# Shaping a minibinder against an archaeal hydrolase

The target is a protein annotated as an L-2-amino-thiazoline-4-carboxylic acid hydrolase, from a Candidatus Bathyarchaeota archaeon. The sequence here may be a single domain of it.

Target sequence: MLALLGRIVGKAVAEAVIEEYNIEKNDLEGLKTALENILPKVMQFEAALEEGKLKTRSNCPVYKKYKEWCDKGCIPMIESFARSFNPKIKVKRISREPDKCEFEFSVDT

The site is mostly helical, mixing hydrophobic side chains with charged ones, and takes in some neighboring loops. Facing it is a 74-residue minibinder with three helices.

Starting binder: GSFSKSKYVVLLFHVFINLLYKIKERGGVKNKEEIIELLREAMEETLKEKDASEEEKEAIRKAVFKIIKEFASQ

Predicted complex (target, then binder):
């Protein structure tokens, strides 16, 4: 149930952000722009696009309060969000710490 | 004239966070109808508690309704 919720919310929020911020790029740079317009407003957030991979780091408020979401819903949501920019984008969690979460996004070829 | 893109994004984030905490407090959800109920509650509470223009509130309602519609179709 949480994975389905994540996929629906991720897609809906991505569509809203793309429209509201007039994001035109269909790649990792478009994804980086979208995340940089959203996440710094509500958390500590850093993103870097290096050698065709987008790496992000954030302090997520949900992990300490609802770990099951991080285990079951978070990745489906982030992947659905990212795939709204390019359906070949893959996401993986690089690290999971109490106040730090790192992801890496890449485009499958 | 008082629509703020950044306030809209912050409001949407808070609706979602409130939804997640309501799901946790209930001990999970059994079906999509329960998620839809909690999402409406989370939206209403967020819009009541946060300082926002009517334009911002209406944009949030439209976004939440779109999510509900998509969820019901799955």
């Amino acid at each position: 149930m949480l994975a389905l919720l994540g996929r629906i919310v991720g897609k809906a929020v991505a569509e809203a952000v793309i429209e509201e911020y007039n994001i035109e790029k269909n790649d990792l740079e478009g994804l980086k722009t979208a995340l940089e317009n959203i996440l710094p407003k509500v958390m500590q957030f850093e993103a870097a696009l290096e050698e065709g991979k987008l790496k992000t780091r954030s302090n997520c408020p949900v992990y300490k309060k609802y770990k099951e979401w991080c285990d079951k819903g978070c990745i489906p949501m982030i992947e659905s969000f990212a795939r709204s920019f390019n359906p070949k984008i893959k996401v993986k969690r690089i690290s999971r710490e109490p106040d730090k979460c790192e992801f890496e996004f890449s485009v499958d070829t | 004239g008082s629509f703020s893109k950044s306030k809209y994004v912050v409001l949407l984030f808070h609706v979602f966070i409130n939804l997640l905490y309501k799901i946790k407090e209930r001990g999970g959800v059994k079906n999509k109808e329960e998620i839809i109920e909690l999402l409406r509650e989370a939206m209403e509470e967020t819009l009541k508690e946060k300082d926002a223009s009517e334009e911002e509130k209406e944009a949030i309602r439209k976004a939440v309704f779109k999510i509900i519609k998509e969820f019901a179709s799955q």

All structures and binding effects described here are computed, and none has been measured. Each candidate carries one or more binder edits and is compared with the parent sequence, the best design up to that point.

## The first helix and the patch around target E20

The first candidate combines V9->L, N31->S and A59->K, and predicted binding is stronger. Binder V9, in the first helix, rests against target Y21 and I38. The longer leucine keeps both and also reaches V17 and E20. On the third helix, K59 forms a salt bridge with target E20 that alanine could not make, while loop position 31 only grazes target M1 before and after. Fuller packing and the charge pair are both plausible contributors. All three edits enter the parent sequence.

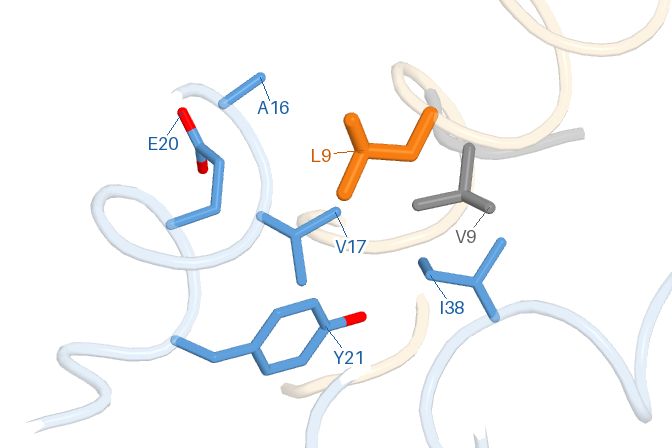
Binder edit V9->L beside target A16, V17, E20, Y21 and I38, with the old side chain in gray, the new one in orange and target residues in blue. In every panel, a dashed line is a polar contact in that particular model; some don't hold up in repeat predictions, and the text doesn't count them.

Together, K5->N, L9->Y, L19->A and Q74->L are predicted to weaken binding greatly. Binder Y9 hydrogen-bonds to the backbone of target A16 and V17 but gives up leucine's packing against E20 and I38, so the ring may fit this patch poorly. Binder N5 still hydrogen-bonds to target E20, A19 loses target L5, and L74 adds contact with target I8. The new contacts bring no net benefit, and the parent sequence stays.

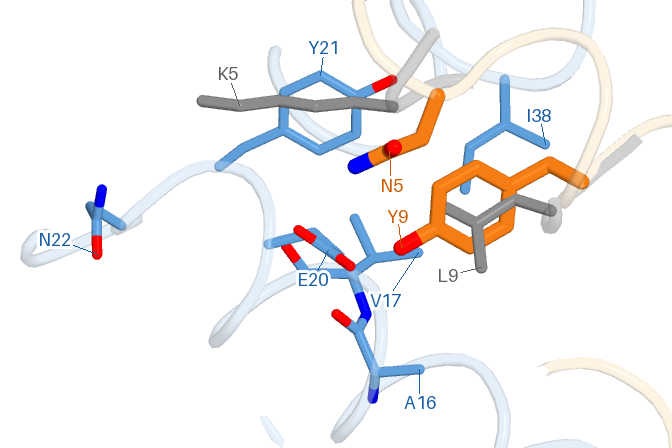
Binder edits L9->Y and K5->N near target A16, V17, E20, Y21 and I38.

With F3->Y, Y8->F, K24->R and K59->I, predicted binding is weaker. Isoleucine cannot keep binder K59's salt bridge to target E20, and binder L9 loses touch with target E20 and I38. Binder Y3 gains a hydrogen bond to E20, whereas F8 leaves that glutamate and just brushes target A16. Binder R24 retains the hydrogen bond to target K65's backbone but no longer packs against that residue. The losses around E20 are a possible cause, and the edits are dropped.

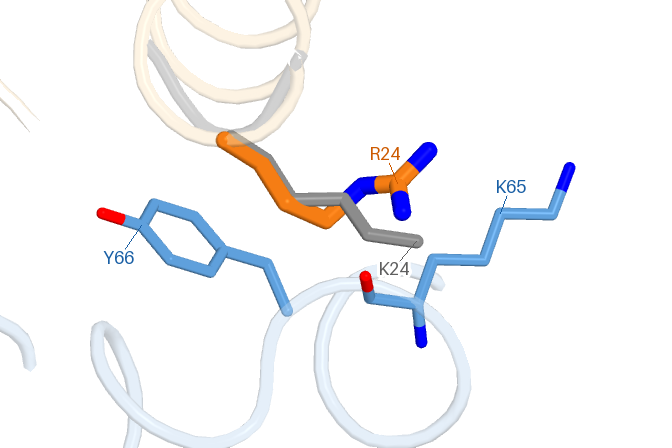
Binder edit K24->R next to target K65 and Y66.

## The middle of the first helix and the second helix

On its own, L19->A leaves predicted binding about the same. Binder L19 lies against target L5, and alanine is too short to hold that contact. The contact therefore seems dispensable, and this edit is unlikely to explain the earlier large drop by itself. The parent sequence keeps leucine.

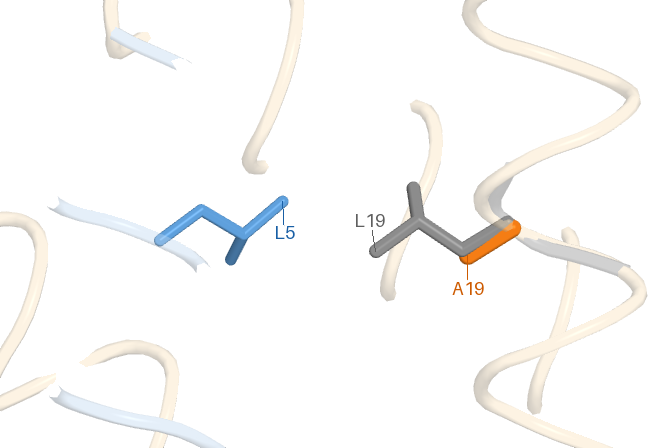
Binder edit L19->A opposite target L5.

The combination of Y8->L, F13->L and E70->D is predicted to weaken binding. Binder F13 covers target V42 and M43, while the smaller leucine meets I38 instead. Binder L8 hardly reaches target E20, which also loses its contacts with binder L9 and K59. Binder D70 still touches target I8. Removing the ring from a hydrophobic patch may be costly, though the edits are not tested separately. None is kept.

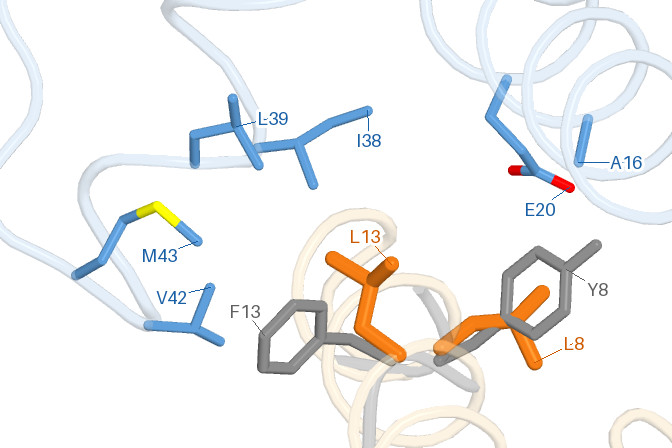
Binder edits F13->L and Y8->L with target A16, E20, I38, V42 and M43.

Predicted binding holds level with L47->M. This position on the binder's second helix makes no lasting target contact with either hydrophobic side chain, and the parent sequence is unchanged.

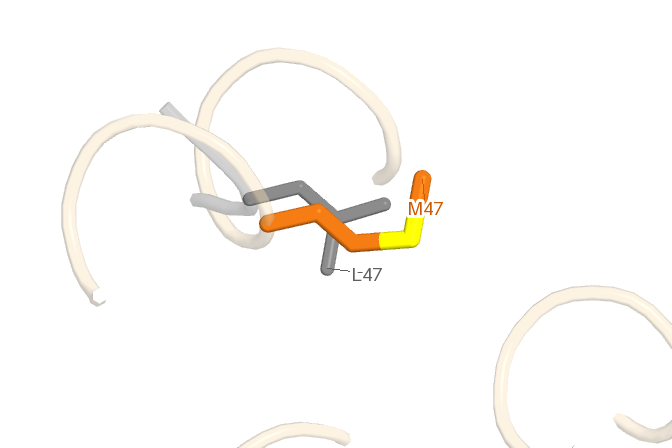
Binder edit L47->M, with no target residue near enough to show.

## The first helix, from target A16 to K65 and Y66

For the candidate carrying Y8->F, K24->A, K50->R and I60->V, predicted binding is stronger. Without its hydroxyl, binder residue 8 moves its contact from target E20 to A16, a reasonable partner for a nonpolar ring. Binder A24 gives up the hydrogen bond and packing with target K65 but stays against Y66, which binder L20 now contacts too. Positions 50 and 60 remain off the interface.

Removing a lysine beside target K65 might ease charge repulsion, although arginine's earlier result at this position is too entangled with other edits to confirm that. Y8->F also appeared in that candidate, so it guarantees no gain. All four edits join the parent sequence.

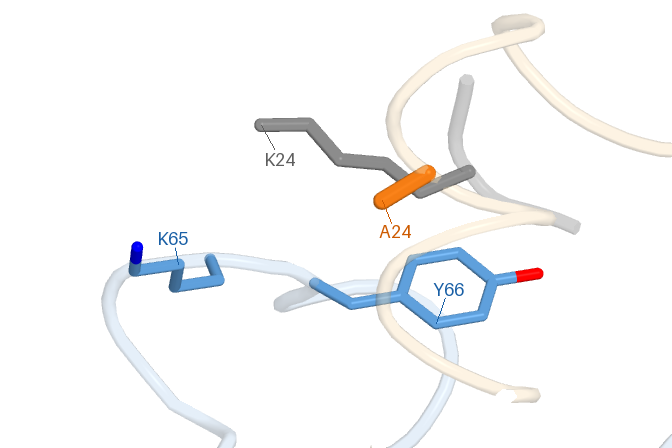
Binder edit K24->A beside target K65 and Y66.

E25->D makes no appreciable difference to predicted binding. The shorter aspartate forms a salt bridge with target K65, where glutamate had no stable contact, and binder A24 also touches K65. A charge pair at the edge of an interface may gain little over contact with water. The edit is not adopted.

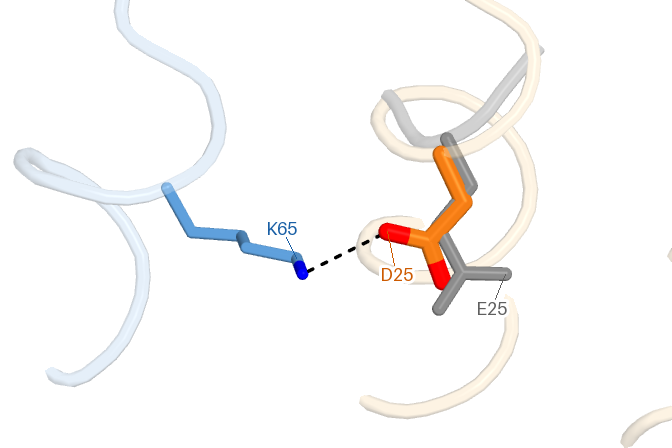
Binder edit E25->D near target K65.

With K5->E, F16->M and K66->E, predicted binding is again essentially unchanged. Binder F16 spans target L5, V9, W69 and M77, and methionine keeps only V9. Reversing the charge at binder 66 removes its salt bridge to target E15, while binder E5 merely skims target K41. The contacts do not explain why these losses cost so little. The parent sequence stands.

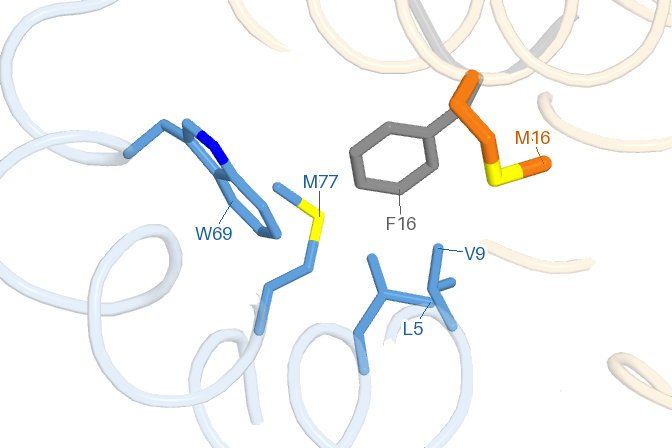
Binder edit F16->M among target L5, V9, W69 and M77.

N18->L neither strengthens nor weakens predicted binding. Both side chains lack a steady partner on the target, so the added hydrophobic surface has nothing there to cover. Asparagine stays.

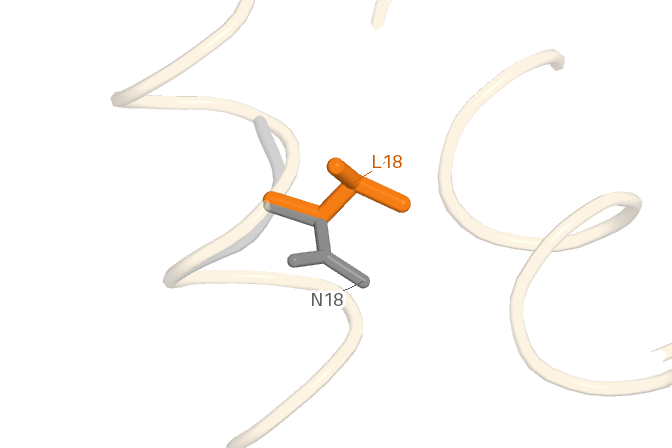
Binder edit N18->L, with no target residue within drawing range.

## Where the first and third helices meet the target

Predicted binding is much weaker with L9->R, I67->W and Q74->T. Binder R9 keeps all of leucine's neighbors, adding a salt bridge to target E20 and hydrogen bonds to target Y21 and the N37 backbone. Binder W67 touches target I8, V9 and A12 as isoleucine did, and T74 stays on target L4. Elsewhere, binder F13 shifts from target M43 toward I38 and L39, and binder Y21 loses its hydrogen bond to target P61's backbone.

Partly burying a charge at position 9, or crowding position 67 with tryptophan, could outweigh the new polar bonds. The candidate is discarded.

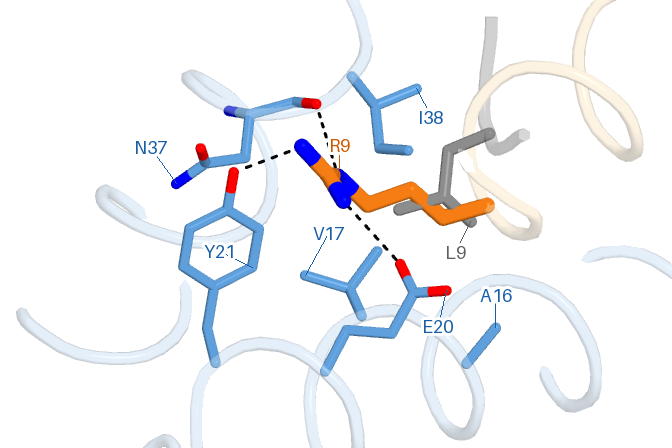
Binder edit L9->R with target A16, V17, E20, Y21, N37 and I38.

A24->V has little effect on predicted binding. Valine sits against target Y66 just as alanine does, and its extra bulk finds no new partner. The parent sequence retains alanine.

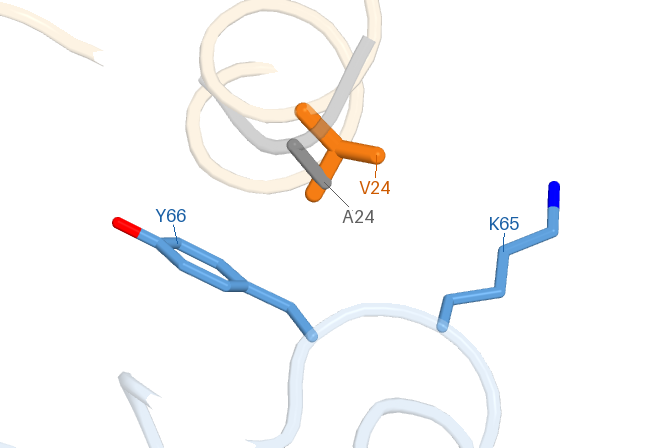
Binder edit A24->V alongside target K65 and Y66.

The set S6->G, F8->L, L19->H and K30->N gives about the same predicted binding. Binder S6 only brushes target Y21 and K41, while glycine makes backbone hydrogen bonds to target E20 and Y21. Binder H19 settles against target L5, and position 30 stays at the fringe of target M1. However, binder L8 loses target A16, and the salt bridge from binder K59 disappears. Gains and losses may cancel, and nothing is carried forward.

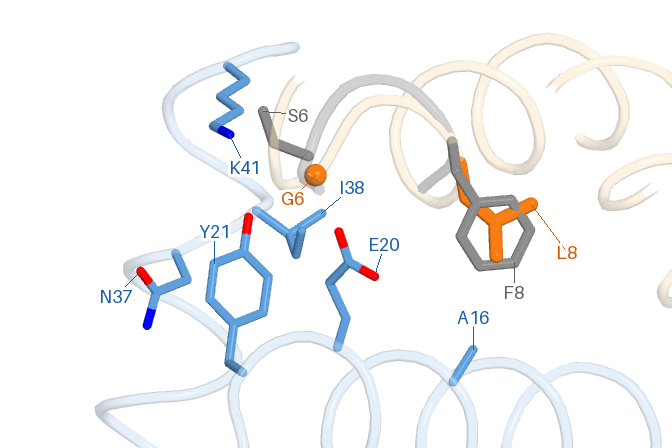
Binder edits S6->G and F8->L near target A16, E20, Y21 and K41.

## The patch of target V62, Y66 and W69

L12->V, L20->I, S31->P and E70->D are together predicted to weaken binding. The edited residues largely keep their partners: binder I20 contacts target V62, Y66 and W69, V12 grazes target V13, and D70 touches target I8. Binder P31 loses only a faint contact with target M1. Farther away, binder L9 loses target A16 and E20, and binder F16 loses target L5. Branching close to the backbone at positions 12 and 20 may disturb how the helix sits. E70->D has also accompanied weaker predicted binding before. The parent sequence is retained.

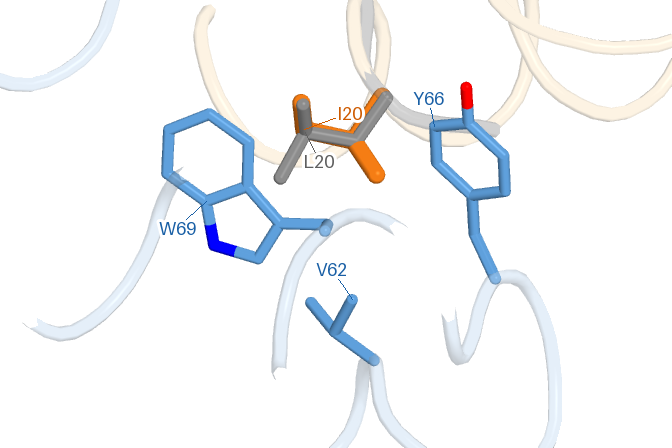
Binder edit L20->I against target V62, Y66 and W69.

When K5->E, L20->G and Q74->E come together, predicted binding is far weaker. Glycine loses binder L20's packing against target V62 and W69 and scarcely reaches Y66. Binder F16 also loses target L5 and W69, and binder F13 slides off target M43. Position 5 has no stable contact either way, and E74 remains on target L4. Glycine is the likeliest cause, since it both vacates a hydrophobic patch and tends to destabilize helices. These edits are left behind.

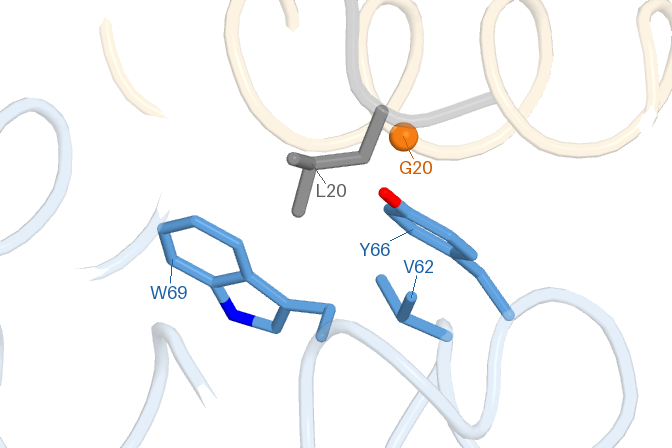
Binder edit L20->G facing target V62, Y66 and W69.

## The first helix beside target K41 and V13

The single edit S6->A is predicted to strengthen binding. Serine makes only glancing contact with target Y21 and K41, whereas alanine packs against K41, and neighboring binder K5 gains contact with target Y21. A methyl group suits the hydrocarbon part of a lysine, and alanine favors a helix more than serine does. Either effect could account for the gain. A6 becomes part of the parent sequence.

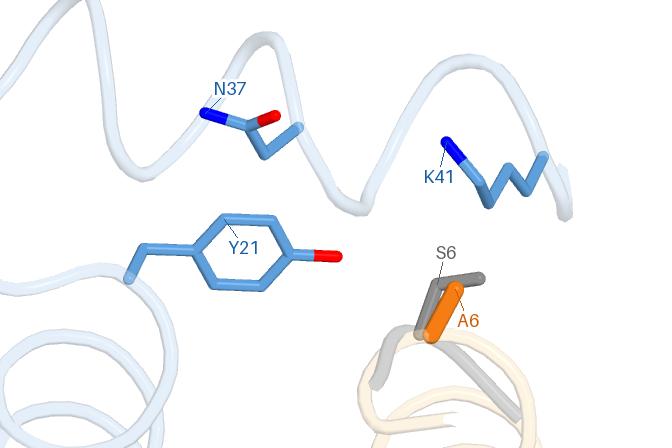
Binder edit S6->A beside target Y21, N37 and K41.

L12->I, also made alone, is predicted to weaken binding. Both side chains only graze target V13, and binder K5 even gains a hydrogen bond to target E20's backbone, so the contacts do not explain the loss. Isoleucine branches near the backbone, as does the valine tried here earlier, and that shape may fit the binder's helix less well. Leucine stays.

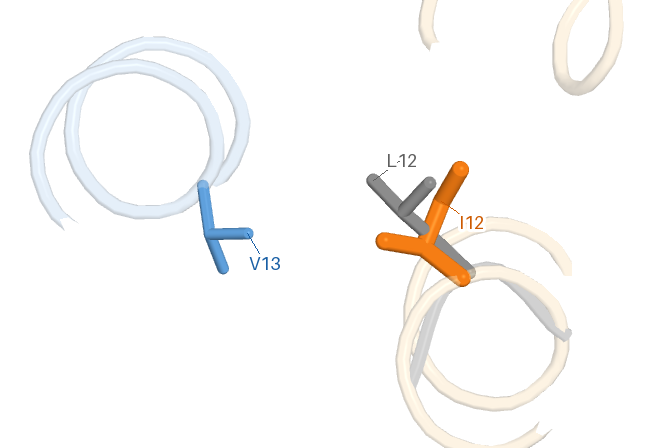
Binder edit L12->I near target V13.

## What this target wants from a binder

The best design overall carries S6->A, Y8->F, V9->L, K24->A, N31->S, K50->R, A59->K and I60->V. Its predicted binding is much stronger than the starting binder's, and its interface is modelled with confidence.

Final binder: GSFSKAKFLVLLFHVFINLLYKIAERGGVKSKEEIIELLREAMEETLKERDASEEEKEKVRKAVFKIIKEFASQ

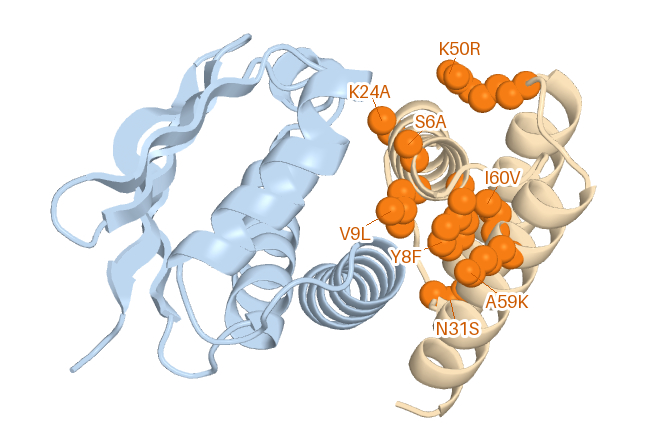
The whole final complex, with the target in pale blue, the binder in pale orange and side chains that differ from the start as orange spheres.

The predictions favor a first helix with a well-fitted hydrophobic face. Binder L9 lies among target A16, V17, E20, Y21 and I38, binder F13 covers target V42 and M43, and binder L20 meets target V62, Y66 and W69. Small nonpolar residues suit the ends: alanine at 6 against target K41, and alanine or valine at 24 against target Y66. On the third helix, binder I67 and F71 cover the target's first helix around I8, although F71 is never varied. Binder K59 pairs with target E20, but neither that salt bridge nor the one from binder K66 to target E15 appears indispensable.

The predictions argue against isoleucine in place of binder L12. With less certainty, because other edits came along, they disfavor tyrosine or arginine at 9, leucine at 13, glycine at 20, tryptophan at 67 and aspartate at 70. Binder Q74 changes in every candidate with a large predicted loss, so keeping it is prudent even though it always retains contact with target L4. Across these candidates, the predictions favor well-matched nonpolar packing more than extra hydrogen bonds or salt bridges.